Q: A valine on a strand of the AttH domain-containing protein sits in the middle of this site, where two loops of a nanobody meet it.

The target is: MGTGYFPMFGDAKYSNYEYALPTVDTYGTLTLGGRAEKVRGQSWVDRQWGPLPDLFTGDASWSWMNLNLSNGDKVSVWNQKYGDKKNNFATILKPDGTQTVTEATLTPDEATRWTSPATGKSYPTRWKVTIPGEDAKLNVTVYAKDQELTVPTPGYEGSAAINGTYDHRPVTGTTYIELTNGQ

The starting nanobody is: QVQLVESGGGLVQAGDSLRLSCAASGRTLRNFALAWFRQAPGKEREFVAAINGVLDRTYYADSVRGRFTISKDNAKNTVNLRMNSLKSEDTAIYYCAAAEKFPFNLDKLADYMDYWGQGTQVTVSS

This is the structural model for those sequences.
């Protein structure tokens, strides 16, 4: 996935650099209950750096997902908000190496919110992803409700299943979900 | 379902300025890739300028950088090209184009354009 330079929240003051390696062949040994097993899979690696507003005192929030679709597409989706400023987009890497940027929307299903007994924070456990440029309508369902990390501050850092349509075809997949400041 | 209509072309003298406008109907172009291309007689169509509507970033061909300015007006649903210090080699038909996706490789930009205007003639006399 090519390096991106994008304005967080659509604000040039908060322009960030980012790159992703969404298809890193991964293998090793996993030991469970004293039994070693060889495993293989894929990892998503990314790096981001740049200025941000104070996350503890401001209106800044975001939802991010790294969609791994059954058609081989890798999709990084951002929905970012800071006051009345927003930036809602996806970067798409196709199996042939082509990359595009397009509008994308993450819509929570408010009826599915889970409230953390540890922090009292509330997180949607189902989401709809819409990418008009790919004719995409995807449903995202967390694998487990309690995937909150509480340090240094509470946030949702979980994995989820994907099903839906993409370019008028059925697709499945997996994603990571990052929710910062409860949205 | 998007229609694009260019306006503002005409005959001008070298050194003059001209402003092209492209009005869109059917859908708002707020987050679209928006571009101007041009084609002179006997030549291939060439890239002039683009806006990445998602990143709000502008791009220019080297031949026009510093002389031309692309802008958009979301309220009027238009994309504009201000052309200053016009030269005879700027003589061409100018095309407005739009797409939902912006490619990272600008050499492919024309291939991603979903919608094209009919063009407006710009003629720069010496």

How do they fit together?

A: Every structure and outcome here is computed, with binding judged from modelled interfaces and never measured. Numbering is sequential along each chain, not by an antibody scheme. The binder's CDR3 pairs backbone to backbone with that valine, target Val101, and with target Gln99. CDR2 covers target Tyr5, Phe6, Phe89 and Val101. Each design is compared with the reference, the best so far.

Q: What about aspartate in place of Asn52 and glycine in place of Arg57?

A: Binder Asn52 grazes target Val101, and Arg57 rests on target Tyr5. Predicted binding is far weaker, with no reliable pose. Glycine may give up that packing and loosen CDR2, but the substitutions aren't separated.

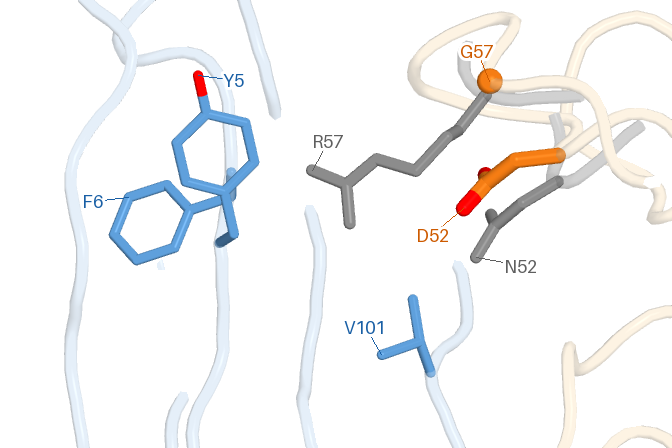
Glycine in place of Arg57 and aspartate in place of Asn52, overlaid on the earlier pose, with old side chains gray, new ones orange and target Tyr5, Phe6 and Val101 blue. Dashes in these pictures mark polar contacts in a single prediction; the text counts only contacts that most of the models share.

Q: And arginine in place of Pro103, with methionine in place of Tyr112?

A: Pro103 brushes target Gln99 and Thr100, while Tyr112 lies against that threonine. The pair is predicted to destabilize the complex greatly. No dependable pose emerges, so contacts can't explain why.

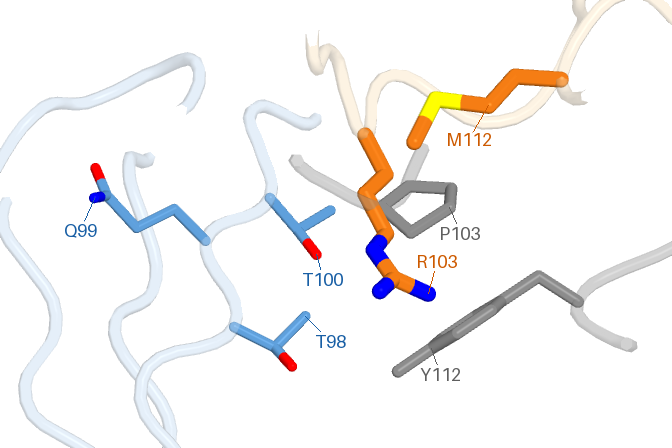
Arginine in place of Pro103 and methionine in place of Tyr112, near target Thr98, Gln99 and Thr100.

Q: Leucine in place of Glu100, with asparagine in place of Pro103?

A: Glu100 touches target Gly133 and hydrogen-bonds to its backbone, while its own backbone bonds to target Thr102. Pro103 has only its glancing contacts. Predicted binding is stronger, and this becomes the reference. Leu100 keeps the Thr102 bond and Gly133 packing, and Asn103 settles against target Thr100, though binder Phe104 leaves target Gly2 and Thr91. Removing a negative charge near target Glu134 may help, as may the closer fit at 103.

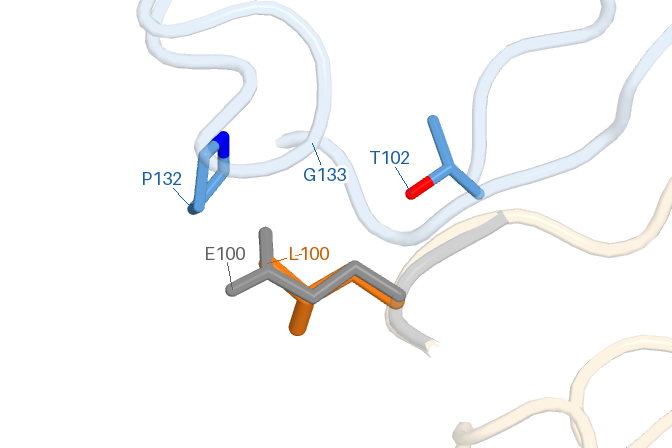
Leucine in place of Glu100, beside target Thr102, Pro132 and Gly133.

Q: What of lysine in place of Arg30 and aspartate in place of Asn52?

A: Arg30 has no lasting target contact, and Asn52 just reaches target Val101. Predicted binding is about the same, so the reference stays. Lys30 remains unengaged. Asp52 packs against target Val101, binder Val54 gains target Glu103, and binder Leu55 gains target Phe89 and Val101, all without evident benefit.

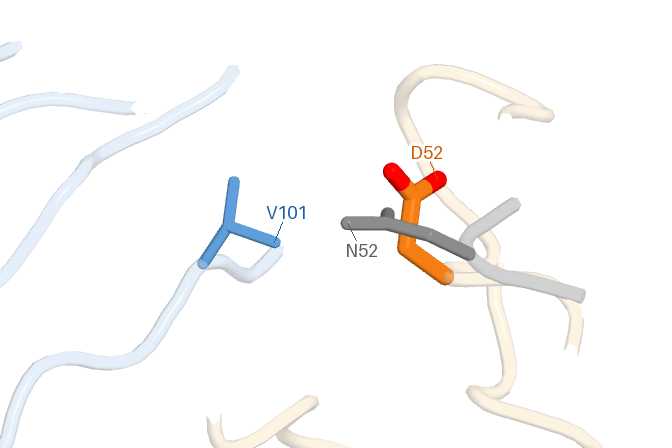
Aspartate in place of Asn52, beside target Val101.

Q: Serine in place of Arg57, with leucine in place of Phe104?

A: Arg57 leans on target Tyr5. Phe104 contacts target Thr3, Gln99, Thr100 and Val101, pairing its backbone with Gln99. Predicted stability is essentially unchanged, and neither substitution is kept. Ser57 loses contact, but Leu104 retains the backbone bond and most of the packing, and binder Leu55 again reaches target Phe89 and Val101. Leucine seems an adequate hydrophobic substitute here.

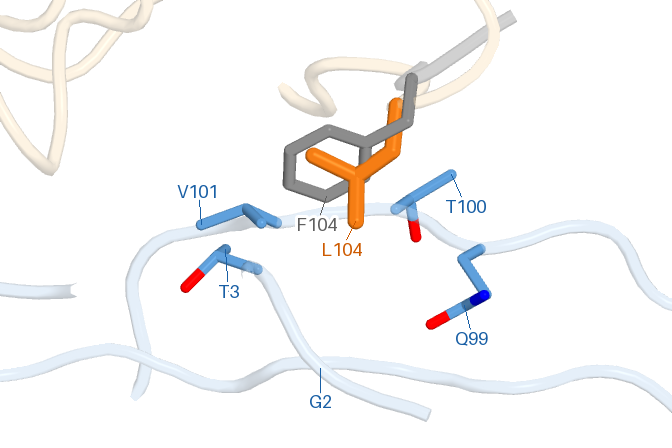
Leucine in place of Phe104, among target Thr3, Gln99, Thr100 and Val101.

Q: How about tyrosine in place of both Arg57 and Phe102?

A: Arg57 sits against target Tyr5, and Phe102 pairs its backbone with target Val101. Predicted binding is much weaker, and the binder can't be placed with confidence. A rigid ring at 57 or an added hydroxyl at 102 might fit poorly.

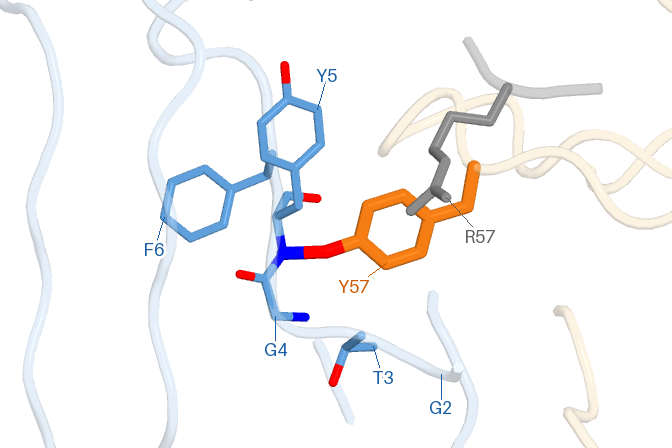
Tyrosine in place of Arg57, near target Thr3, Tyr5 and Phe6.

Q: Aspartate in place of Asn52 again, now with glycine in place of Ala99?

A: Asn52 skims target Val101, and Ala99 makes no consistent contact. This design is predicted to stabilize the complex and becomes the reference. Binder Asp52, Val54 and Leu55 gain the same packing as in the Lys30 design, while Gly99 stays off the target. Contacts therefore don't explain the different outcomes. Glycine may let CDR3 adjust, or Lys30 may mask a benefit of aspartate.

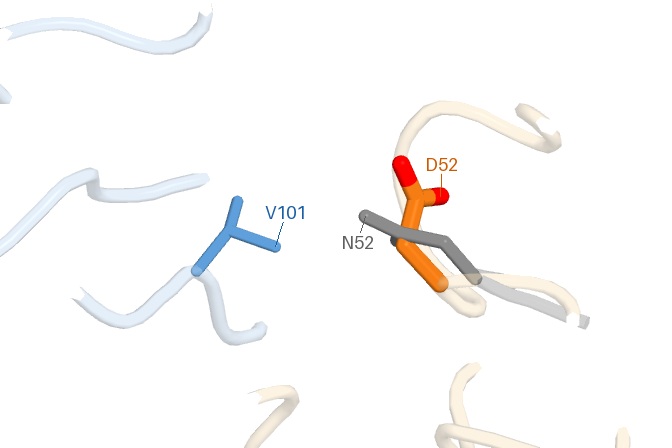
Aspartate in place of Asn52, next to target Val101.

Q: Tryptophan in place of Val54, with lysine in place of Arg57?

A: Val54 touches target Phe89, Val101, Thr102 and Glu103. In this reference, Arg57 rests on target Tyr5 and bonds to the backbones of target Thr3 and Tyr5. Predicted binding is stronger, and both substitutions enter the reference. Trp54 keeps valine's contacts and adds hydrogen bonds to target Glu103 and, through its own backbone, target Asn87. Lys57 keeps only the Tyr5 packing, and binder Asp56 gains target Pro7. The indole, broad and able to donate a hydrogen bond, plausibly suits this hydrophobic patch with an acidic edge, although lysine may contribute.

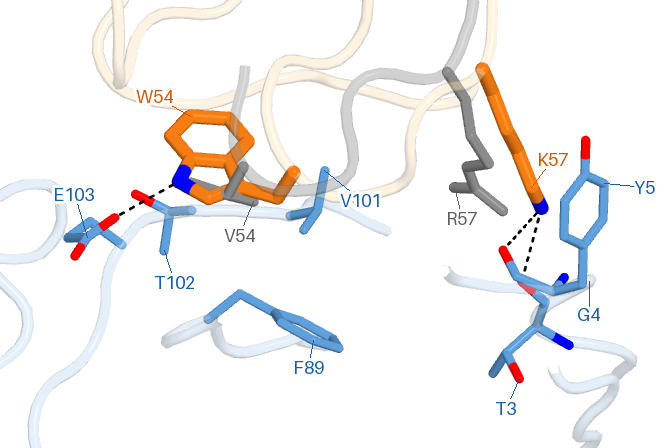
Tryptophan in place of Val54 and lysine in place of Arg57, with target Tyr5, Phe89, Val101 and Glu103.

Q: What about tyrosine in place of Asp52 and isoleucine in place of Tyr112?

A: Asp52 now only grazes target Val101, and Tyr112 lies on target Thr100. The pair is predicted to destabilize the complex severely. Tyr52 packs against Val101, but binder Trp54 loses target Asn87, Val101 and Thr102, and Ile112 scarcely reaches Thr100. New CDR3 contacts with target Pro132 and Thr100 don't compensate. The bulky tyrosine may displace tryptophan, while isoleucine may be too short.

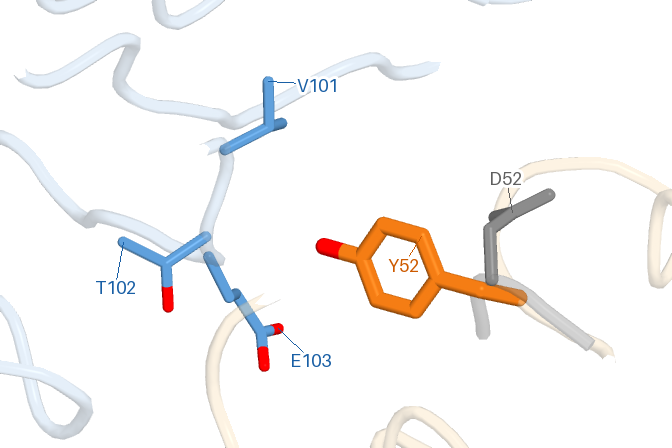
Tyrosine in place of Asp52, with the old binder overlaid on the new pose, near target Val101, Thr102 and Glu103.

Q: And restoring valine in place of Trp54 and proline in place of Asn103?

A: Trp54 covers the patch around target Phe89, and Asn103 meets target Thr100. Predicted binding is far weaker. Val54 lacks the contacts with target Asn87 and Glu103, Pro103 hardly touches the strand, and binder Phe102 stops packing against target Val101. This suggests that tryptophan, asparagine or both matter.

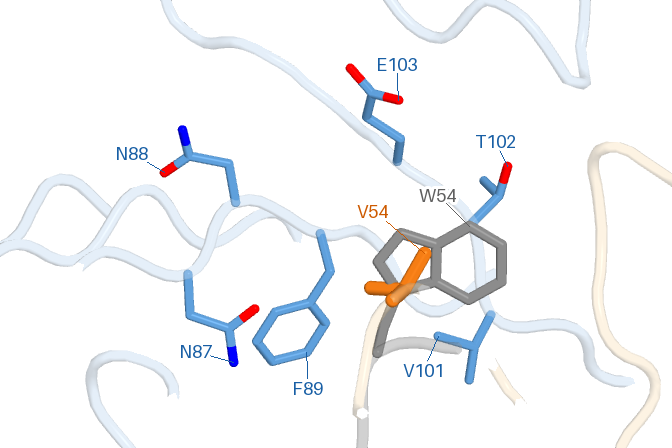
Valine in place of Trp54, among target Asn87, Phe89, Val101 and Glu103.

Q: Arginine in place of Trp54, with isoleucine in place of Lys57?

A: Trp54 spans that patch and bonds to target Glu103, while Lys57 touches target Tyr5. The design is predicted to destabilize the complex sharply. Both new residues keep the packing partners, and Arg54 adds hydrogen bonds to target Asn87 and Asn88. However, the Glu103 bond goes, and binder Leu55 and Asp56 lose target Phe6 and Pro7, respectively. A flexible, charged chain may cover this surface less well than an indole.

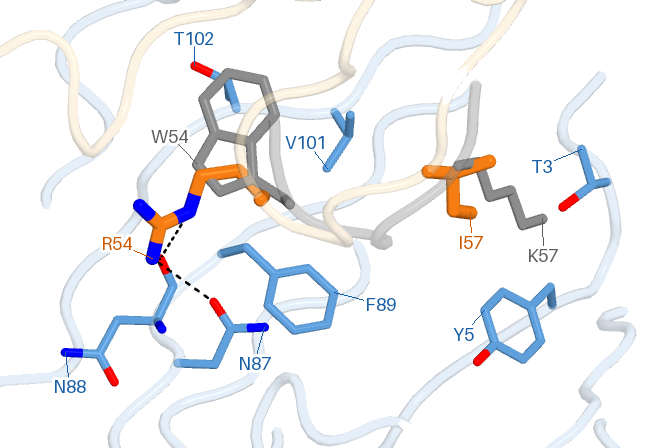
Arginine in place of Trp54 and isoleucine in place of Lys57, with target Tyr5, Asn87, Asn88 and Phe89.

Q: Lysine in place of Leu55, with tryptophan in place of Phe104?

A: Leu55 nestles among target Phe6, Phe89 and Val101. Phe104 lies along target Gln99 to Val101, backbone-paired with Gln99. Predicted binding is much weaker. Lys55 loses Val101, Trp104 reaches target Gly2 and Thr3 but drops the backbone pairing, and binder Trp54 loses its bond to target Glu103. Charge in a hydrophobic cluster, an oversized ring, or both could be responsible.

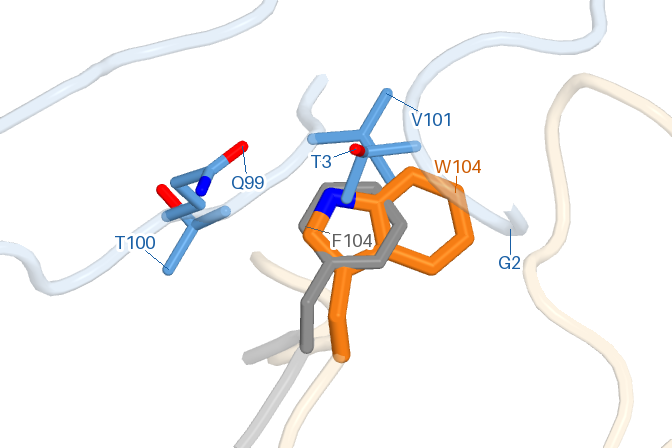
Tryptophan in place of Phe104, among target Gly2, Thr3, Gln99 and Val101.

Q: What of leucine in place of Phe102 and glutamate in place of Phe104?

A: Both phenylalanines pair with the target strand and pack against its Val101, and Phe104 also covers its Gln99 and Thr100. These substitutions are predicted to destabilize the complex greatly. The backbone bonds survive and Glu104 adds a hydrogen bond to Gln99, but neither residue packs against Val101. CDR2 also loses target Tyr5 and Pro7. Backbone pairing apparently needs hydrophobic cover.

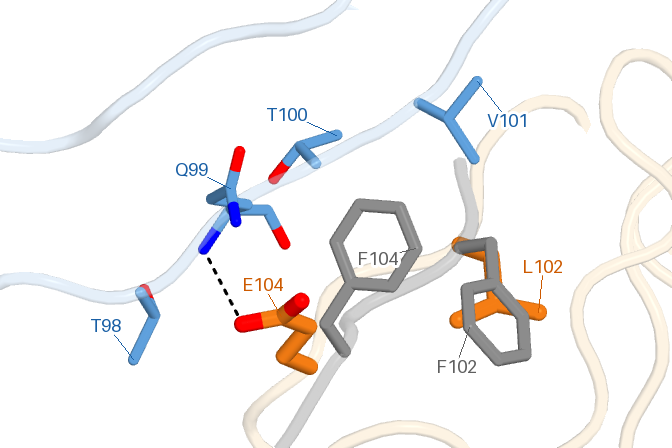
Glutamate in place of Phe104 and leucine in place of Phe102, along target Thr98 to Val101.

Q: Proline in place of Asp56, with tyrosine in place of Phe102?

A: Asp56 touches target Pro7, and Phe102 bonds to and rests on target Val101. Predicted binding is far weaker, without a trustworthy pose. Both designs containing Tyr102 end this way, which casts suspicion on its hydroxyl, though proline could also distort CDR2.

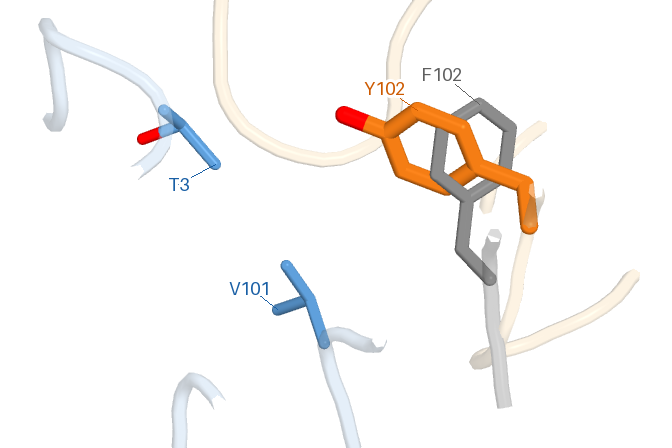
Tyrosine in place of Phe102, near target Thr3 and Val101.

Q: Glycine in place of Asp56, with phenylalanine in place of Leu100?

A: Asp56 meets target Pro7, while Leu100 touches target Gly133 and bonds through its backbone to target Thr102. Predicted binding is roughly unchanged, so the reference stands. Both packing contacts disappear while the backbone bond persists, suggesting that these side chains matter relatively little.

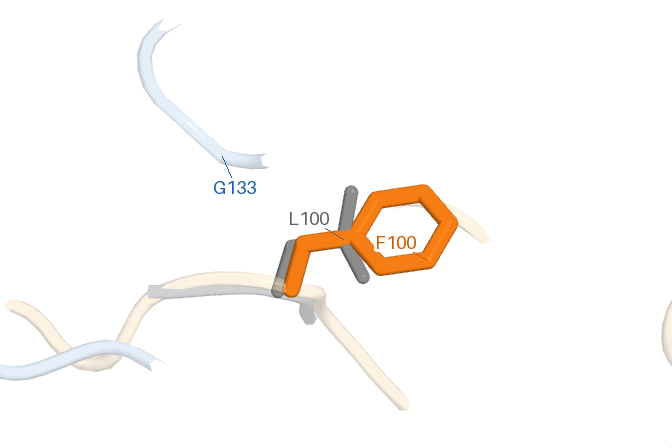
Phenylalanine in place of Leu100, near target Gly133.

Q: Which design is best overall?

A: It is the one carrying Asp52, Trp54, Lys57, Gly99, Leu100 and Asn103. Its interface is confidently modelled, and predicted binding is far stronger than at the start.

Its sequence is: QVQLVESGGGLVQAGDSLRLSCAASGRTLRNFALAWFRQAPGKEREFVAAIDGWLDKTYYADSVRGRFTISKDNAKNTVNLRMNSLKSEDTAIYYCAAGLKFNFNLDKLADYMDYWGQGTQVTVSS

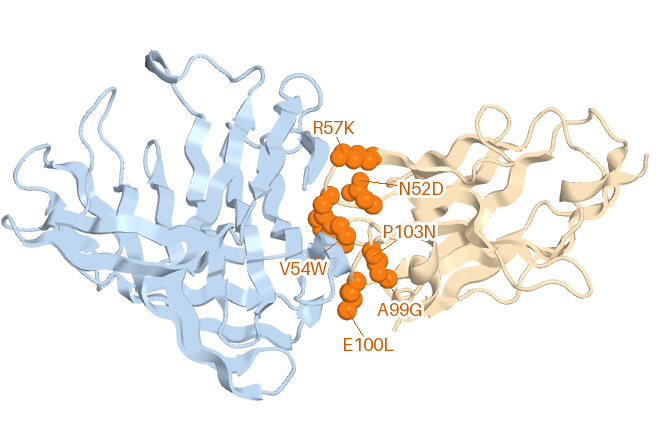
The whole final complex, with the target pale blue, the binder pale orange and side chains that differ from the start as orange spheres.

Q: What does this target want from a binder?

A: The predictions favor backbone pairing with target Gln99 and Val101, covered by hydrophobic side chains: phenylalanine at binder 102, and phenylalanine or perhaps leucine at 104. In CDR2 they favor tryptophan at 54, spanning target Phe89 and Glu103, with leucine at 55 and a small residue at 52. Binder Asn103 and Tyr112 rest against target Thr100, and binder Lys101, never varied, forms a salt bridge with target Glu134. Binder positions 56 and 100 look more tolerant.

Because substitutions come in pairs, individual blame is uncertain. Still, the predictions disfavor designs with charge at binder 54, 55 or 104, tyrosine at 52 or 102, tryptophan at 104, or no aromatic ring at 112.